Q: The target is a nucleotidyltransferase family protein from Verrucomicrobiales: MILSQELIHIVNAMANEGIAYAVCGGFAVGLHGYPRMTFDLDLLIQESDVGRFAAAVRPLGFDVVAGTFAFRRGTPQETRFWRVSKHDGPDHLVLDALLVTPVFEKVWQTRQRMEFDGHEVWVVSRDGLAIMKTLSGRAKDLADLKNLGILPGDEEQPEPV

The starting nanobody, numbered sequentially along its chain, is: QVQLQESGGGLEQPGGSLRLSCATSGVTDSLEETGWYRQAPGKQRELVATFLSDGDTMYADFVEGRFTISRDNAKNTVYLQMNGLRPEDTAVYYCHALVFNSAKGLLRLYWGQGTQVTVSS

A: All structures and binding outcomes here are computed predictions, not measurements.

Q: What does tryptophan in place of Phe100, in the binder's CDR3 loop, do?

A: It is predicted to be harmful. Phe100 rests against the target's Met37 and Phe39, and with tryptophan the binder cannot be placed reliably. The larger ring may not fit there. The starting design remains the baseline, the best design so far, on which the next step builds.

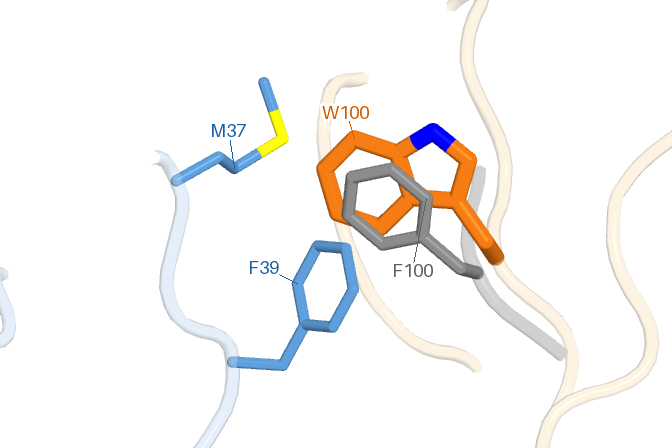
Tryptophan in place of binder Phe100 near target Met37 and Phe39, with the old side chain gray, the new one orange and target residues blue. These views use one predicted model apiece and draw its polar contacts as dashes; the text counts only contacts that most of the models share.

Q: And phenylalanine in place of Met58, in CDR2?

A: This is predicted to be helpful. Methionine touches the target's Phe71 and Phe81, while phenylalanine keeps both and also reaches Phe69 and Arg83. A broad, rigid ring probably fills this aromatic patch better than a thin, flexible chain. Phe58 joins the baseline.

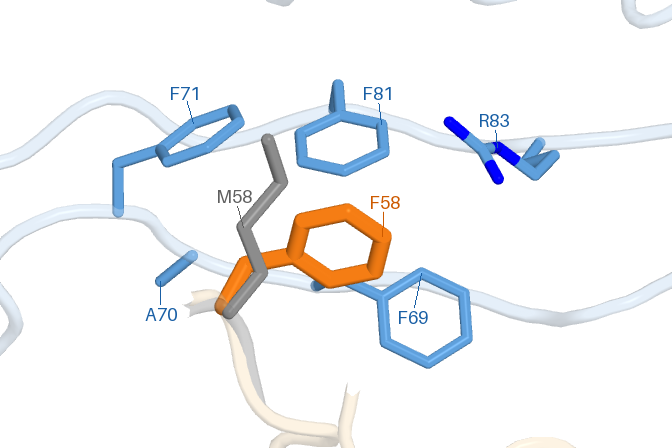
Phenylalanine in place of binder Met58, with target Phe69, Phe71, Phe81 and Arg83.

Q: What about tryptophan in place of Tyr59 in CDR2, with leucine in place of Phe100 and tryptophan in place of Leu107 in CDR3?

A: Together they are predicted to be harmful. Position 59 loses its backbone hydrogen bond with target Ala70, and the binder's Glu32 and Leu47 lose contact with target Phe39 and Ala66, respectively. Leu100 keeps target Phe39 but not Met37. Trp107 adds hydrogen bonds to target Asp40 and the Phe39 backbone, yet the gains apparently fall short of the losses. The baseline stays.

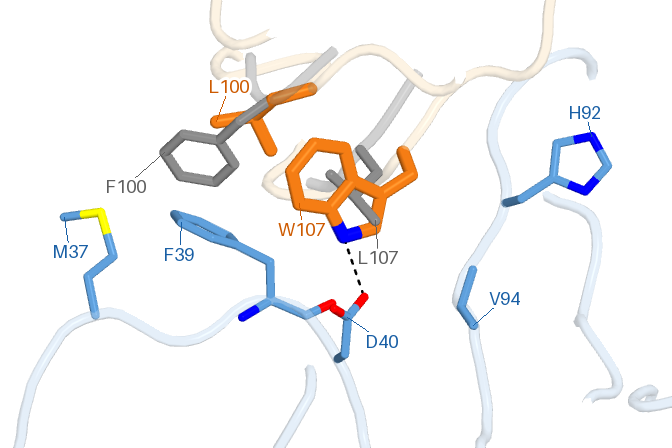
Tryptophan in place of binder Leu107 and leucine in place of Phe100, with target Met37, Phe39, Asp40 and His92.

Q: How does the binder fare with isoleucine in place of both Glu32 in CDR1 and Thr57 in CDR2, plus valine in place of Phe58?

A: The step is predicted to be very harmful and is dropped. No dependable complex emerges. In the baseline, Glu32 lies against target Phe39, Thr57 only grazes target Ala70 and Phe71, and Phe58 fills the aromatic patch. Valine may be too small to replace that ring, though its effect is not isolated.

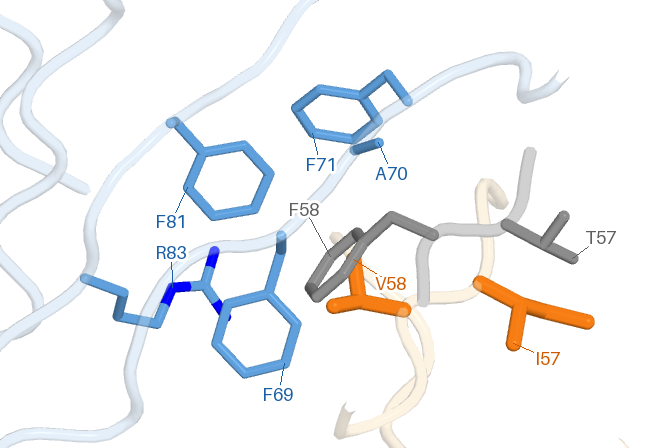
Valine in place of binder Phe58 and isoleucine in place of Thr57, with target Phe69, Ala70, Phe71 and Phe81.

Q: What about isoleucine in place of Tyr59, with histidine in place of Leu107 and phenylalanine in place of Leu109 in CDR3?

A: These are predicted to be very harmful, so the baseline holds. Both leucines normally lean on target His92, and Tyr59 and Leu107 make backbone hydrogen bonds with target Ala70 and His92, respectively. New side-chain shapes could disturb that close fit, but the modelled arrangement is too uncertain to show how.

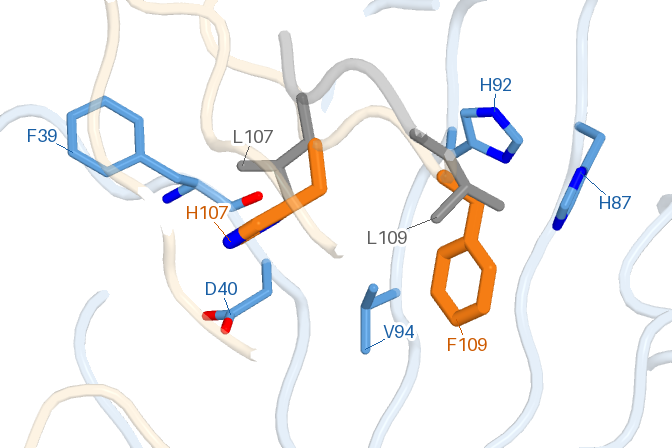
Histidine in place of binder Leu107 and phenylalanine in place of Leu109, with target Phe39, His87 and His92.

Q: And phenylalanine in place of Leu106 alone, in CDR3?

A: It is predicted to be strongly harmful and is not kept. Leucine nestles against the target's Met1 and Asp91, whereas the variant has no convincing bound position. Both residues are hydrophobic, so the ring's size or shape is the likelier problem.

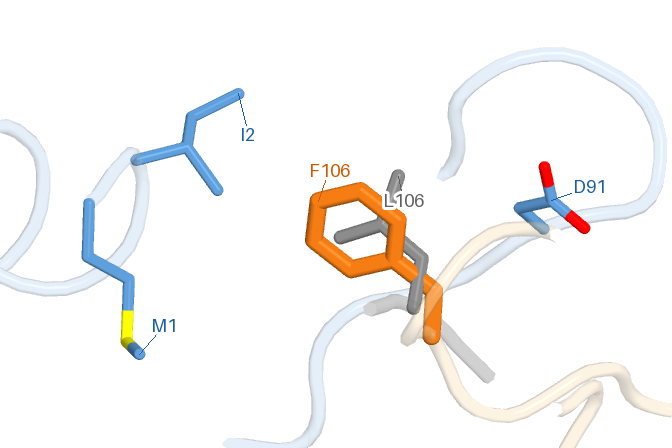
Phenylalanine in place of binder Leu106, with target Met1, Ile2 and Asp91.

Q: What happens with valine in place of Leu106, glycine in place of Leu107 and aspartate in place of Arg108?

A: This CDR3 step is predicted to be very harmful, and the baseline is unchanged. Arg108 normally touches target Pro90 and forms a salt bridge with Asp91, which aspartate could repel. Glycine removes the side chain that meets target Phe39 and His92, and valine shortens the one reaching Met1. With no reliable complex, these remain possible causes only.

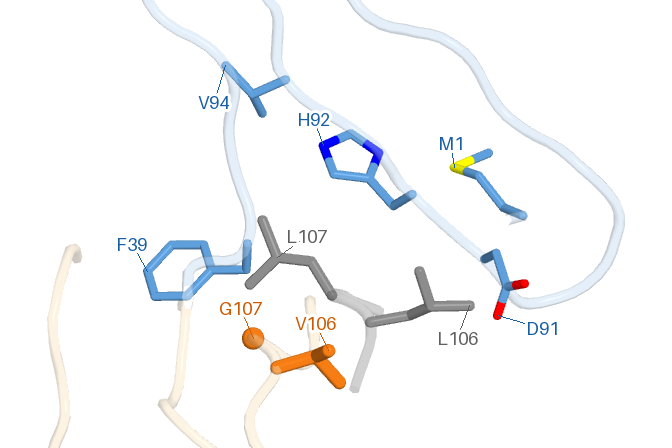
Glycine in place of binder Leu107 and valine in place of Leu106, with target Met1, Phe39, Asp91 and His92.

Q: What about serine in place of Leu109?

A: That is predicted to be harmless, with no clear gain, so the baseline keeps leucine. Serine still touches target His92, and its backbone forms a hydrogen bond with that of target Pro90. A large hydrophobic side chain seems unnecessary here.

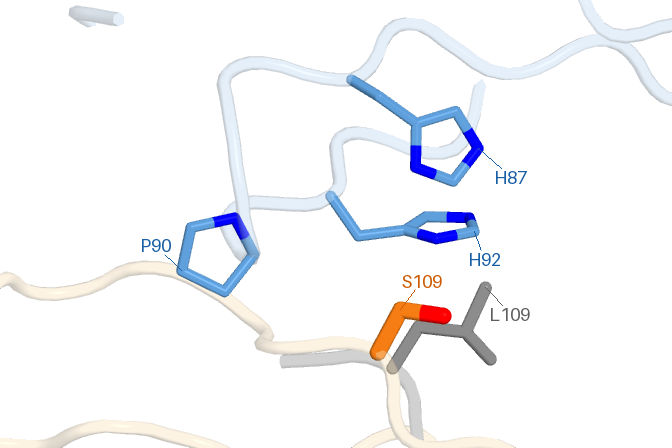
Serine in place of binder Leu109, with target His87, Pro90 and His92.

Q: And isoleucine in place of Leu107?

A: It is predicted to be very harmful, and leucine stays. Leu107 fits against target Phe39 and His92 and pairs with the His92 backbone, while the isoleucine variant cannot be positioned with confidence. Isoleucine is the same size but branches closer to the backbone, which may interfere with that pairing.

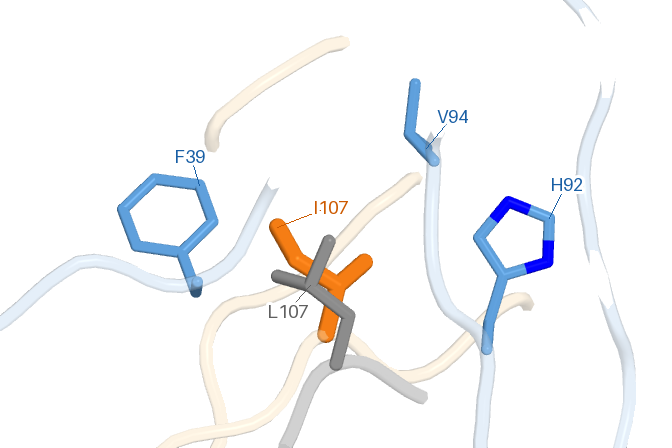
Isoleucine in place of binder Leu107, with target Phe39, His92 and Val94.

Q: What does aspartate in place of Tyr59 do in CDR2?

A: The substitution is predicted to be very helpful. Aspartate keeps the backbone hydrogen bond with target Ala70 and adds both a salt bridge and a hydrogen bond from its own backbone to target Arg73. Pairing a negative side chain with that positive one plausibly explains the gain. Asp59 joins Phe58 in the baseline.

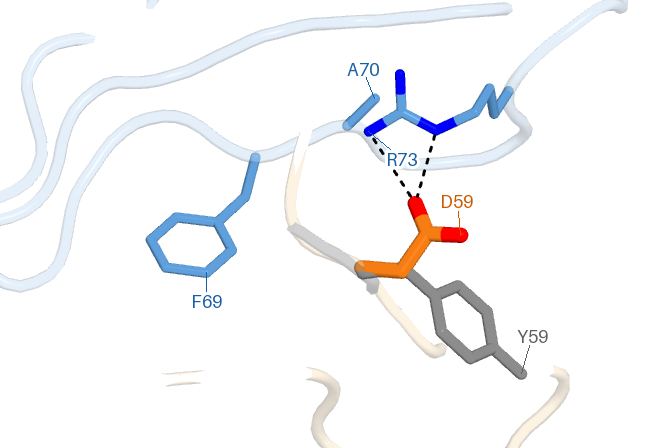
Aspartate in place of binder Tyr59, with target Phe69, Ala70 and Arg73.

Q: How about tyrosine in place of Leu98, alanine in place of Leu106 and glutamate in place of Leu107, all in CDR3?

A: They are predicted to be very harmful and are discarded. Position 98 loses target His92, and position 106 loses target Met1 and Asp91. Glu107 only brushes target Phe39 and no longer pairs with the His92 backbone. Replacing these leucines together appears to loosen the loop's hold.

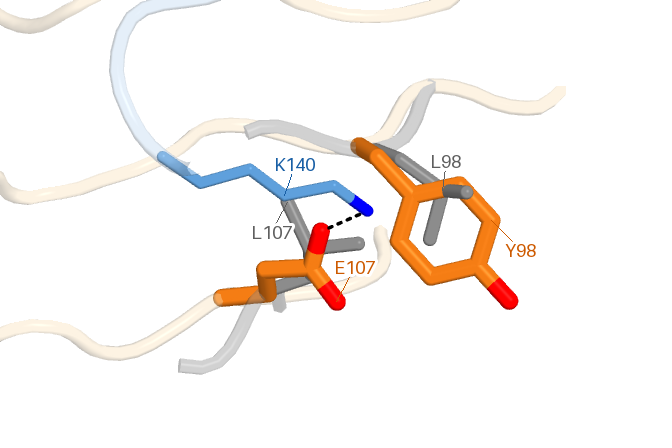
Glutamate in place of binder Leu107 and tyrosine in place of Leu98, with target Lys140 and the old binder superimposed on the new pose.

Q: What about glycine in place of Asp59?

A: It is predicted to be harmful, so aspartate stays. The backbone hydrogen bonds to target Ala70 and Arg73 survive, but the salt bridge goes, suggesting that the charge matters. The binder's framework residues Leu47 and Asp61 also lose contact with target Ala66 and Thr68, respectively.

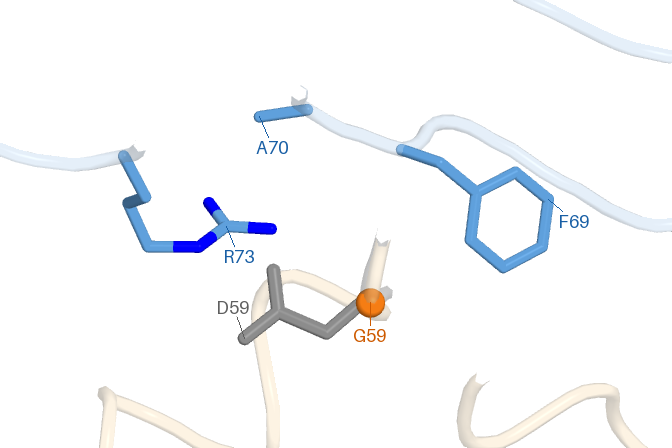
Glycine in place of binder Asp59, with target Phe69, Ala70 and Arg73.

Q: And alanine in place of Asp59?

A: This too is predicted to be harmful and is not kept. Alanine retains the backbone hydrogen bond to target Arg73 but loses the salt bridge and the Ala70 pairing. Binder Asp61 also lets go of target Thr68 and Arg80. Since alanine is less flexible than glycine, their shared lack of charge is the simpler explanation.

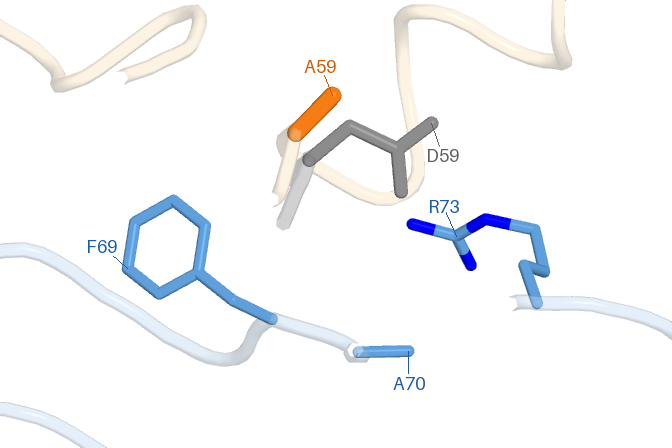
Alanine in place of binder Asp59, with target Phe69, Ala70 and Arg73.

Q: What follows from methionine in place of Phe58, tyrosine in place of Asp59 and lysine in place of Leu106?

A: The combination is predicted to be very harmful. Position 58 loses target Phe69 and Arg83, and position 59 loses its salt bridge with target Arg73. Lys106 gives up target Met1 but forms a salt bridge with Asp91. Neither that nor new framework contacts with target Ala66 appear to make up for undoing the CDR2 gains. The baseline stands.

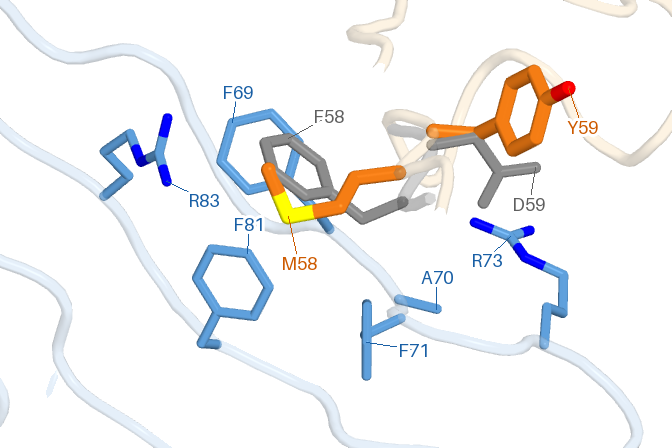
Methionine in place of binder Phe58 and tyrosine in place of Asp59, with target Phe69, Phe71, Arg73 and Arg83.

Q: And methionine in place of Phe58, with asparagine in place of Leu107 and threonine in place of Arg108?

A: This step is also predicted to be very harmful and is dropped. Met58 touches only Phe71 in the target's aromatic patch. Thr108 keeps target Pro90 but loses the salt bridge with Asp91. Asn107 retains the backbone pairing with target His92 and adds a hydrogen bond to the Phe39 backbone, but no longer rests against His92. Any of these losses could contribute.

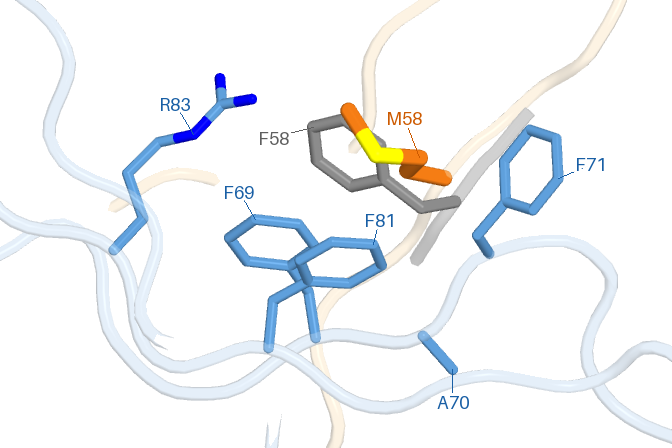
Methionine in place of binder Phe58, with target Phe69, Phe71, Phe81 and Arg83.

Q: What about glutamate in place of Asp56 in CDR2, with threonine in place of Leu98 and leucine in place of Phe100 in CDR3?

A: They are predicted to be helpful, and all three enter the baseline. Glu56, like aspartate, touches target Phe71 and forms a salt bridge with Arg72. Thr98 now only skims target His92, Leu100 keeps target Phe39 without Met37, and binder Glu32 loses Phe39. These contacts do not explain the gain, and no single substitution can take the credit.

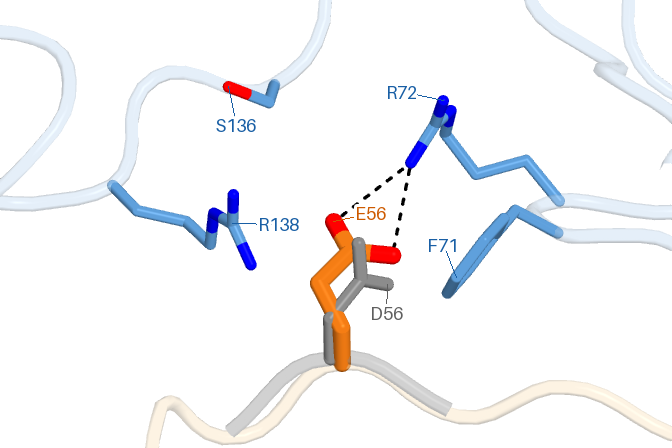
Glutamate in place of binder Asp56, with target Phe71, Arg72, Ser136 and Arg138.

Q: How about threonine in place of Leu52 in CDR2, with tyrosine in place of Gly105 and valine in place of Leu106 in CDR3?

A: The set is predicted to be harmless but no better, leaving the baseline as it is. Tyr105 settles against target Met37 and Phe39, where glycine offers little contact. Meanwhile, Thr52 hardly reaches target Phe71, which leucine touches, and Val106 keeps target Asp91 but loses Met1. The gains and losses may cancel.

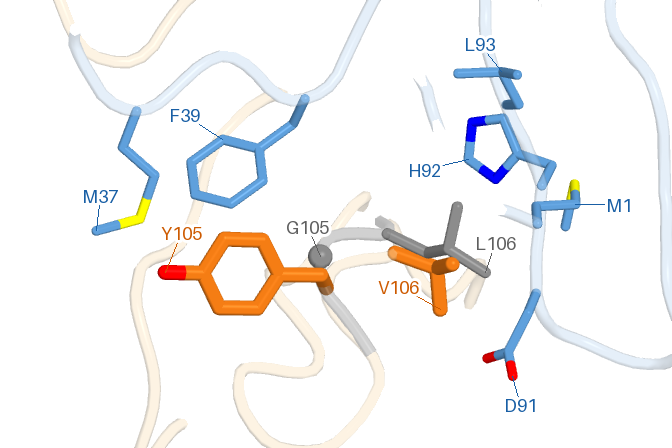
Valine in place of binder Leu106 and tyrosine in place of Gly105, with target Met1, Met37, Phe39 and Asp91.

Q: And tyrosine in place of both Glu56 and Leu107, with histidine in place of Asn101 in CDR3?

A: These are predicted to be very harmful and are not kept. Tyr56 reaches target Arg138 but trades the Arg72 salt bridge for packing and a hydrogen bond. His101 loses asparagine's hydrogen bond to target Asp91, and binder Leu52 loses target Phe71. Tyr107 preserves the contact with target Phe39 and the His92 backbone pairing. The lost polar interactions may matter, though none is isolated.

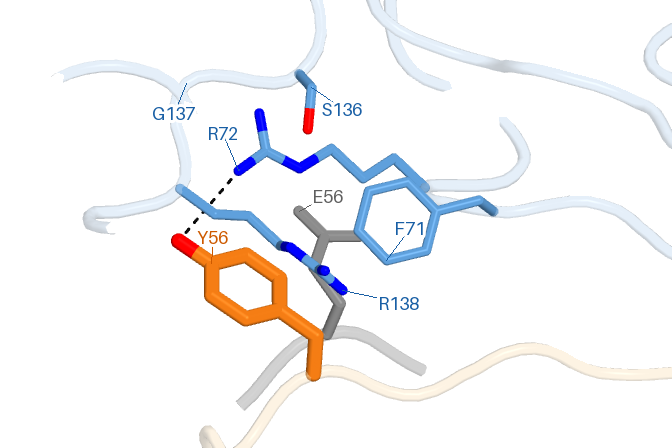
Tyrosine in place of binder Glu56, with target Phe71, Arg72 and Arg138.

Q: Which design comes out best overall?

A: The baseline carrying Glu56, Phe58, Asp59, Thr98 and Leu100 is predicted to be far better than the start, with a confidently modelled interface. Its sequence is: QVQLQESGGGLEQPGGSLRLSCATSGVTDSLEETGWYRQAPGKQRELVATFLSDGETFDADFVEGRFTISRDNAKNTVYLQMNGLRPEDTAVYYCHATVLNSAKGLLRLYWGQGTQVTVSS

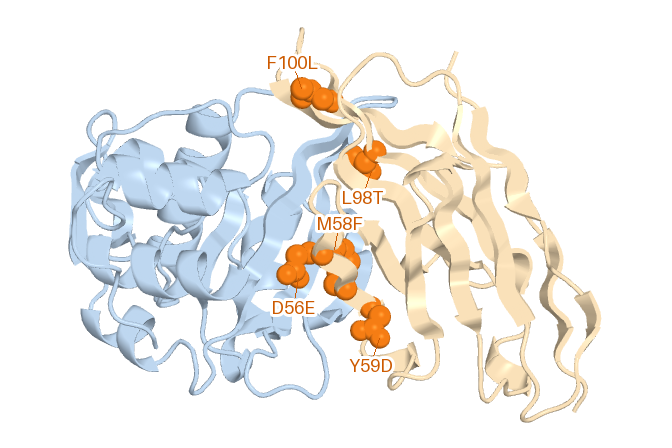
The whole final complex, with the target pale blue, the binder pale orange and side chains that differ from the start as orange spheres.

Q: What does this target want from a binder?

A: The predictions most clearly favor phenylalanine at binder position 58, against the target's Phe69, Phe71 and Phe81, and aspartate at 59, facing its Arg73. Other acidic binder residues also meet target arginines in the model: Glu33 with Arg83, Asp54 with Arg138, Glu56 with Arg72, and Asp61 with Arg73 and Arg80.

In CDR3, they favor leucine at 107, touching target Phe39 and pairing with the His92 backbone. They also favor polar or positive partners for target Asp91, supplied by Asn101, Lys104 and Arg108, though none is varied alone. Position 109 tolerates serine, and 106 suits leucine, with valine tolerated in one combination.

The predictions argue against tryptophan at 100, phenylalanine at 106, isoleucine at 107 and removing the charge at 59.